An exposed methionine, next in sequence to an arginine, marks a site on a bacterial DNA-binding transcriptional regulator of the HxlR family, against which a 93-residue minibinder was edited. All structures and binding outcomes described here came from computational prediction, and none was measured experimentally.

Target sequence: MEVKSKRFDDMVRQIQEYGGCPVSAALKVFGGKWKPLLLYFISVDVNRFGQLQRMMPGCSKRMMTTQLRELERDGLIDRKVFAEVPPKVIYTLTEKGESLRPLFRALSKWGREQVLVKAAPKRPV

Starting binder: DDDDDDEERRERIREFGKALVRIYLILAENKDELSEEEKRRLIREFYETAEQLIENIKDESLRRELREELERLRRNPDDPPSRQALFAFMIGI

The site combined nonpolar side chains (Y40, F41, V44, V46, M55 and P57) with several arginines (R48, R54, R101, R105 and R112). The binder faced it mainly with helices 1 and 4. Each variant was built on and compared with the current lead, initially the starting binder. Edits always refer to binder residues.

## Variant 1: F87S

The edit evaluated was F87S, and the resulting binder was predicted to bind more loosely than the current lead. F87, in helix 4, had packed against target F41. With serine there, the complex could not be modelled with confidence, which suggested that a small polar side chain was a poor partner for the aromatic ring. The edit was dropped.

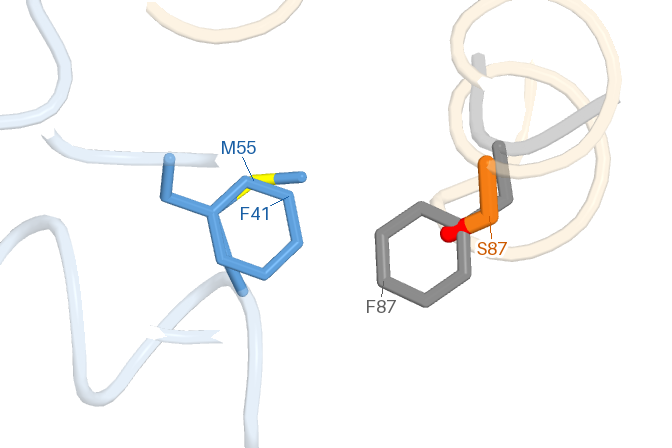
F87S is shown with target F41 and M55, with the old side chain in gray, the new one in orange and target residues in blue. The close-ups each come from a single predicted structure, whose polar contacts are dashed; some don't hold up in repeat predictions, and the text doesn't count them.

## Variant 2: A28D and D59W

For this binder, A28D with D59W hindered predicted binding. A28, in helix 1, had only grazed target R54, while the loop residue D59 had formed a salt bridge with target R112 and lain near the like-charged E113. No reliable binding arrangement emerged, so the loss could not be assigned to either edit. Neither was kept from this variant.

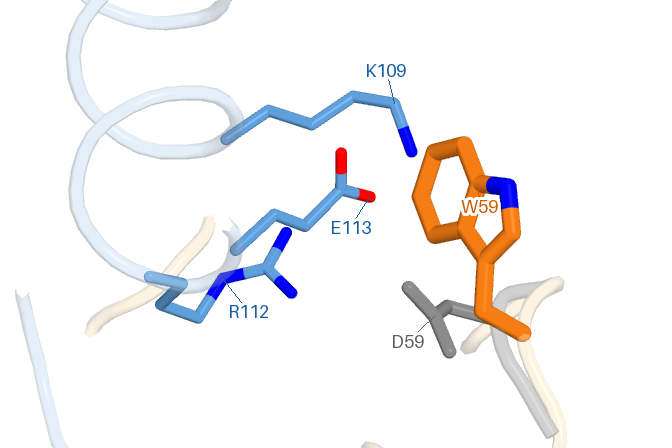
D59W is shown near target K109, R112 and E113, with the variant overlaid on the earlier design's pose.

## Variant 3: R14H and R72Y

With R14H and R72Y, predicted binding improved. R14, in helix 1, had packed against target R101 while holding its positive charge close to both R101 and R105. H14 kept the packing and formed hydrogen bonds to R101 and the backbone of target S43. A largely neutral histidine plausibly relieved repulsion while still offering polar contacts.

In helix 3, Y72 packed against target R123, where R72 had made no lasting contact, so either edit could have contributed. Elsewhere, binder F87 reached target M55 and D59 lost its salt bridge. This variant became the current lead.

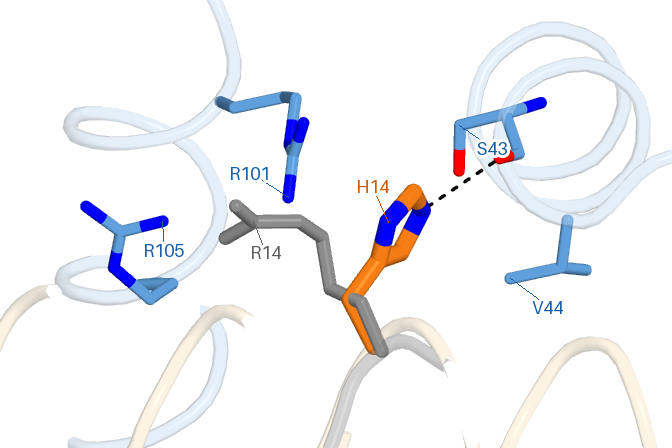
R14H is shown with target S43, V44, R101 and R105.

## Variant 4: Y24R, A28G, E69Q and Q84D

The combination tested was Y24R, A28G, E69Q and Q84D, and the result was predicted to be a far looser binder. In helix 1, Y24 had rested on target M55 and A28 on R54. E69 in helix 3 had paired with target R123, which Q84 in helix 4 only brushed.

The variant could not be placed reliably on the target and was discarded. Possible causes included a new positive charge near R54, a helix-weakening glycine and removal of the charge that paired with R123.

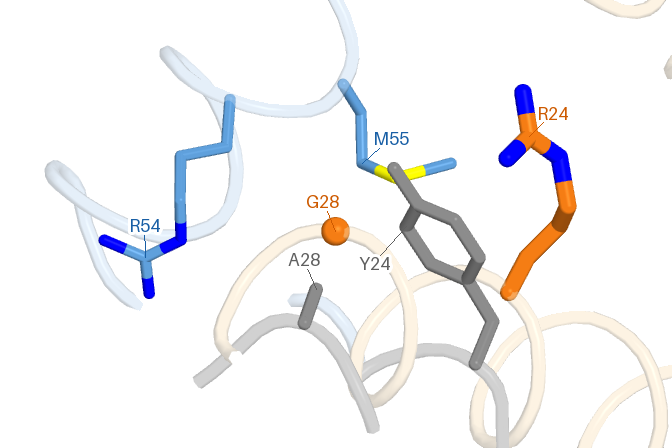
Y24R and A28G are shown with target R54 and M55.

## Variant 5: E7W, V21E, R83W and I91D

Together, E7W, V21E, R83W and I91D greatly hindered predicted binding. In helix 1, E7 had been in marginal contact with target R105, and V21 had packed against V44 and V46. In helix 4, R83 had lain against target M55 and P57, and I91 against R112.

No dependable model of the complex resulted. A carboxylate facing the target's valines was a plausible liability, although no edit was tested alone. The current lead was retained.

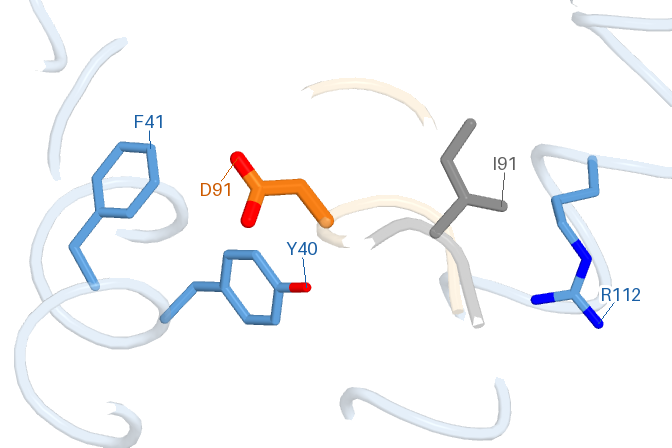
I91D is shown near target Y40, F41 and R112, with the variant overlaid on the earlier design's pose.

## Variant 6: L25F

With L25F alone, predicted binding improved. L25, in helix 1, had packed only against target Q51, whereas F25 also reached V46, R54 and M55. The larger ring appeared to fill space that leucine had left open between these side chains. Binder Y24 gained packing against target R54 and M90 against V44, while A28 lost its contact with R54. The edit was carried forward.

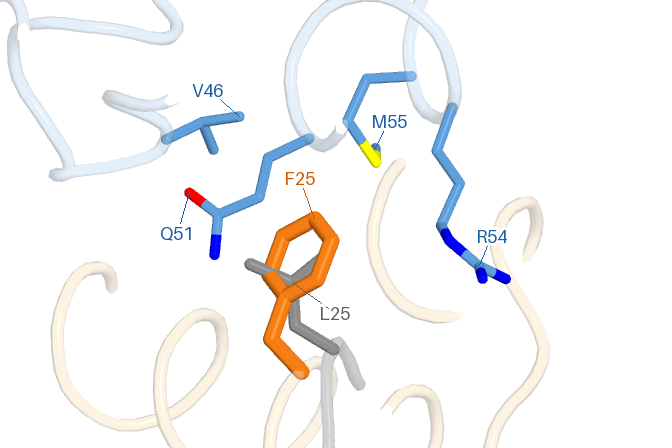
L25F is shown with target V46, Q51, R54 and M55.

## Variant 7: A28D, K31R, D32G and G92P

The edits evaluated were A28D, K31R, D32G and G92P, and the resulting binder was predicted to bind more tightly. A28 had scarcely reached target R54, but D28 formed a salt bridge with it. The other edits lay in loops, at positions without stable target contacts. R31 now brought a like charge near R54, while G32 and P92 stayed uninvolved.

Binder E29 gained a hydrogen bond to target Q51, and the packing recently gained by Y24 and M90 disappeared. The salt bridge was the likeliest benefit, though it was not isolated, and it hinted that D59W had been the problem in variant 2. This variant became the current lead.

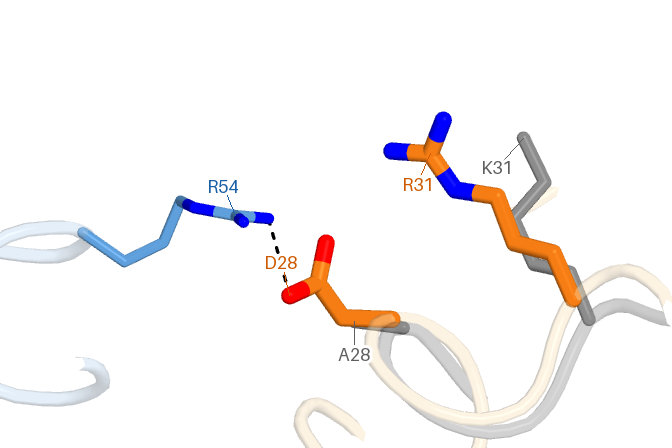
A28D and K31R are shown with target R54.

## Variant 8: F87L

For this binder, F87L helped predicted binding. L87 packed against target F41 and M55, as F87 had, and binder D59 gained a salt bridge with target K109. These contacts did not clearly explain the gain. Taken with the serine result, it suggested that position 87 needed nonpolar bulk but not an aromatic ring. Leucine was retained.

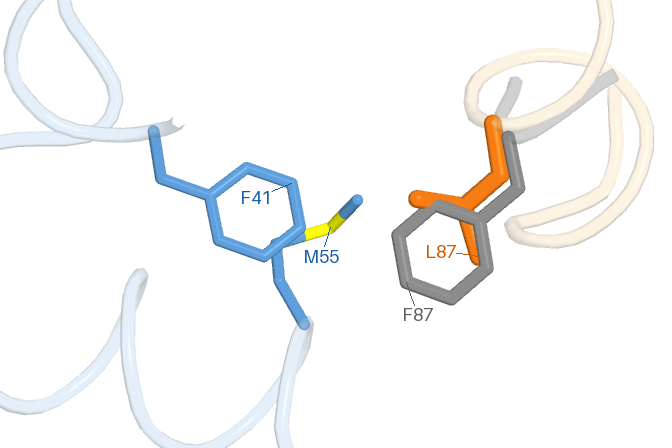
F87L is shown with target F41 and M55.

## Variant 9: V21L and D59E

With V21L and D59E, predicted binding suffered greatly. L21 still packed against target V44 and V46, and E59 paired with R112 where D59 had paired with K109. Elsewhere in helix 1, E11 lost its salt bridge to target R101, and E29 lost both its salt bridge to R48 and its hydrogen bond to Q51.

The larger leucine may have displaced the helix, although an effect of D59E could not be excluded. Both edits were dropped.

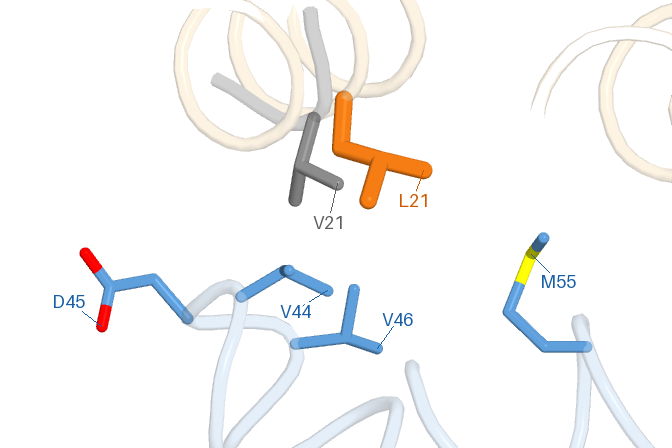
V21L is shown with target V44, D45, V46 and M55.

## Variant 10: H14D, E15Q, E55A and I93D

The set tested was H14D, E15Q, E55A and I93D, and the result was predicted to bind far more loosely. H14 had hydrogen-bonded to target S43 and R101, and the C-terminal I93 had packed against Y40 and V44. Binder E15 (helix 1) and E55 (helix 2) had made no persistent target contact.

The variant's placement was uncertain, and it was discarded. Aspartate may have been too short to replace histidine at position 14, or too polar for the surface that I93 had covered.

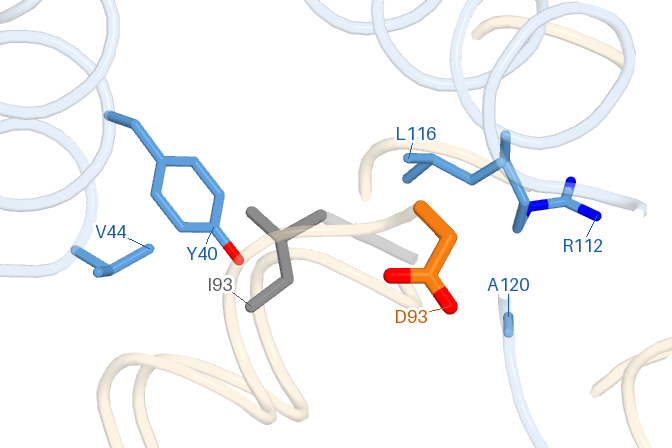
I93D is shown near target Y40, V44 and R112, with the variant overlaid on the earlier design's pose.

## Variant 11: R10L, H14R, S61K and D79A

In combination, R10L, H14R, S61K and D79A hindered predicted binding. L10, in helix 1, kept the packing of R10 against target R105 without the like charge. R14 retained the bond to the S43 backbone and the packing on R101, but replaced the hydrogen bond to R101 with a like-charge approach. Positions 61 (helix 3) and 79 (a loop) made no stable target contact before or after.

Binder E11 also lost its salt bridge to target R101, V21 its packing on V44, and E29 its bond to Q51. In line with variant 3, arginine at position 14 was the most plausible cause. The current lead was unchanged.

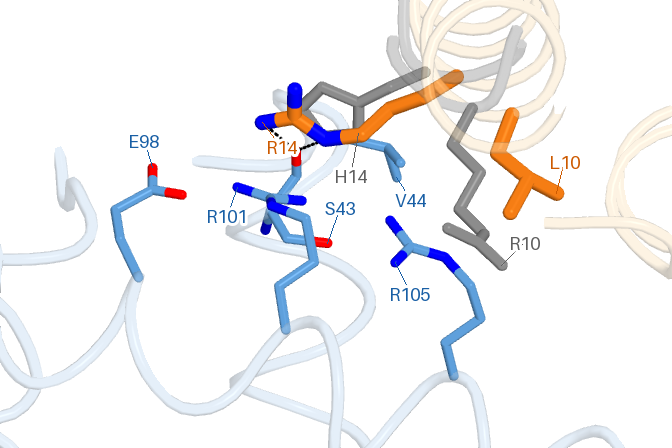
H14R and R10L are shown with target S43, V44, E98, R101 and R105.

## Variant 12: D3P, R10L, M90L and I91Q

With D3P, R10L, M90L and I91Q, predicted binding improved. L10 again packed against target R105 without the like charge, this time with H14 in place. In helix 4, L90 kept the backbone hydrogen bond to target Y40 but lost the packing of M90 against Y40 and F41. Q91 made a backbone hydrogen bond to R112, where I91 had only skimmed Y40, S108 and R112.

Position 3, near the N-terminus, remained out of contact, and binder D59 lost its salt bridge to target K109. Reduced repulsion and the new hydrogen bond may both have helped, but their effects were not separated. All the edits were carried forward.

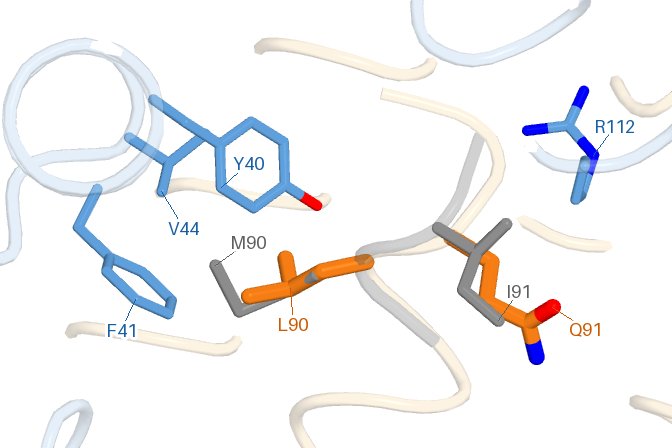
M90L and I91Q are shown with target Y40, F41, V44 and R112.

## Variant 13: R22K

The edit evaluated was R22K, and the resulting binder was predicted to bind about as tightly as the current lead. Neither side chain at this helix 1 position engaged the target steadily, and the charge was preserved. The edit was not adopted.

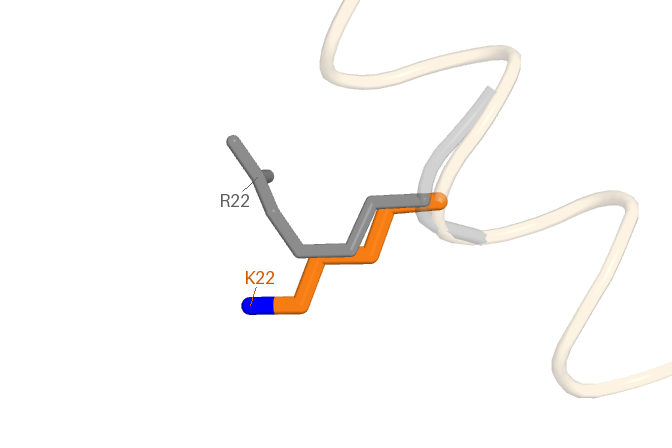
R22K is shown, with no target residue near enough to draw.

## Variant 14: R44K

For this binder, R44K was roughly neutral for predicted binding. Binder position 44, in helix 2, made no lasting target contact with either residue, which probably explained the tolerance. Arginine was kept.

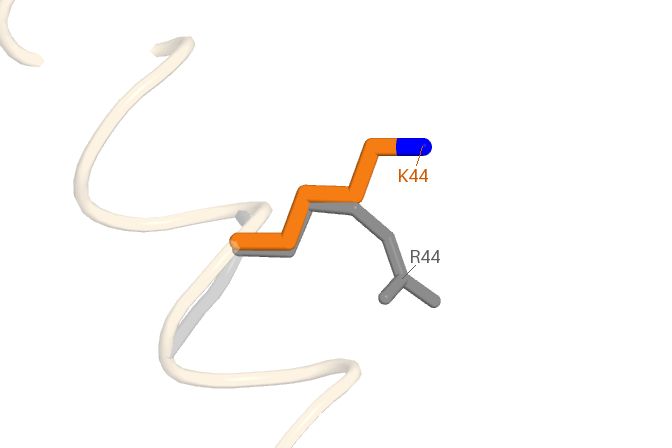
R44K is shown, with no target residue close by.

## Variant 15: E7W, E11Q, D28Y and E29L

With E7W, E11Q, D28Y and E29L, predicted binding suffered greatly. Each edit removed a helix 1 carboxylate that had paired with a target arginine: E7 with R105, E11 with R101, D28 with R54 and E29 with R48. E29 had also hydrogen-bonded to Q51.

No trustworthy complex was obtained, suggesting that these charge pairs mattered collectively, although the new bulky side chains could also have interfered. The variant was discarded.

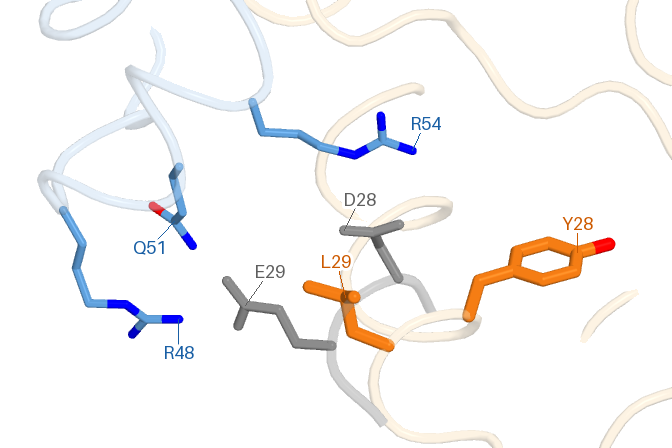
E29L and D28Y are shown near target R48, Q51 and R54, with the variant overlaid on the earlier design's pose.

## Variant 16: E60R

The edit tested was E60R, and the result was predicted to bind about as well as the current lead. Position 60, in helix 3, had no stable target contact in either form, so even a charge reversal appeared to matter little. The edit was not adopted.

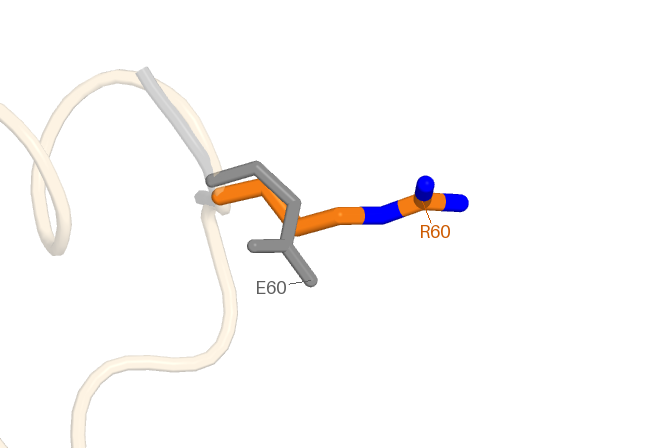
E60R is shown, with no target residue within drawing range.

## The final design and the site's preferences

The best design overall was variant 12, which had a confidently modelled interface and was predicted to bind far better than the starting binder. It carried D3P, R10L, R14H, L25F, A28D, K31R, D32G, R72Y, F87L, M90L, I91Q and G92P.

Final binder: DDPDDDEERLERIHEFGKALVRIYFILDENRGELSEEEKRRLIREFYETAEQLIENIKDESLRRELREELEYLRRNPDDPPSRQALLAFLQPI

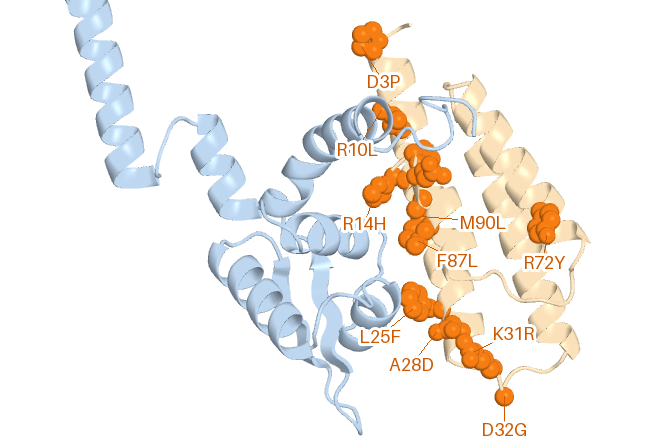
The final complex is shown with the target in pale blue, the binder in pale orange and side chains that differ from the start as orange spheres.

The predictions favored a nonpolar centre fitted to the target's surface. The clearest evidence, from single edits, supported phenylalanine at binder position 25 against target V46, Q51, R54 and M55, and leucine at 87 against F41 and M55. Binder V21 and I93 covered the surface around target V44, R83 and L86 lay against M55, and positions 90 and 91 supplied backbone hydrogen bonds to Y40 and R112.

Around this centre, the predictions favored acidic or neutral partners for the target's arginines: carboxylates at binder positions 7, 11, 28 and 29, histidine at 14 and, less certainly, leucine at 10. They disfavored serine at 87 and, on the evidence of combined edits, arginine or aspartate at 14, a larger or charged residue at 21, aspartate at 93 and wholesale removal of the helix 1 carboxylates. The edits at positions 22, 44 and 60, outside the interface, made little predicted difference.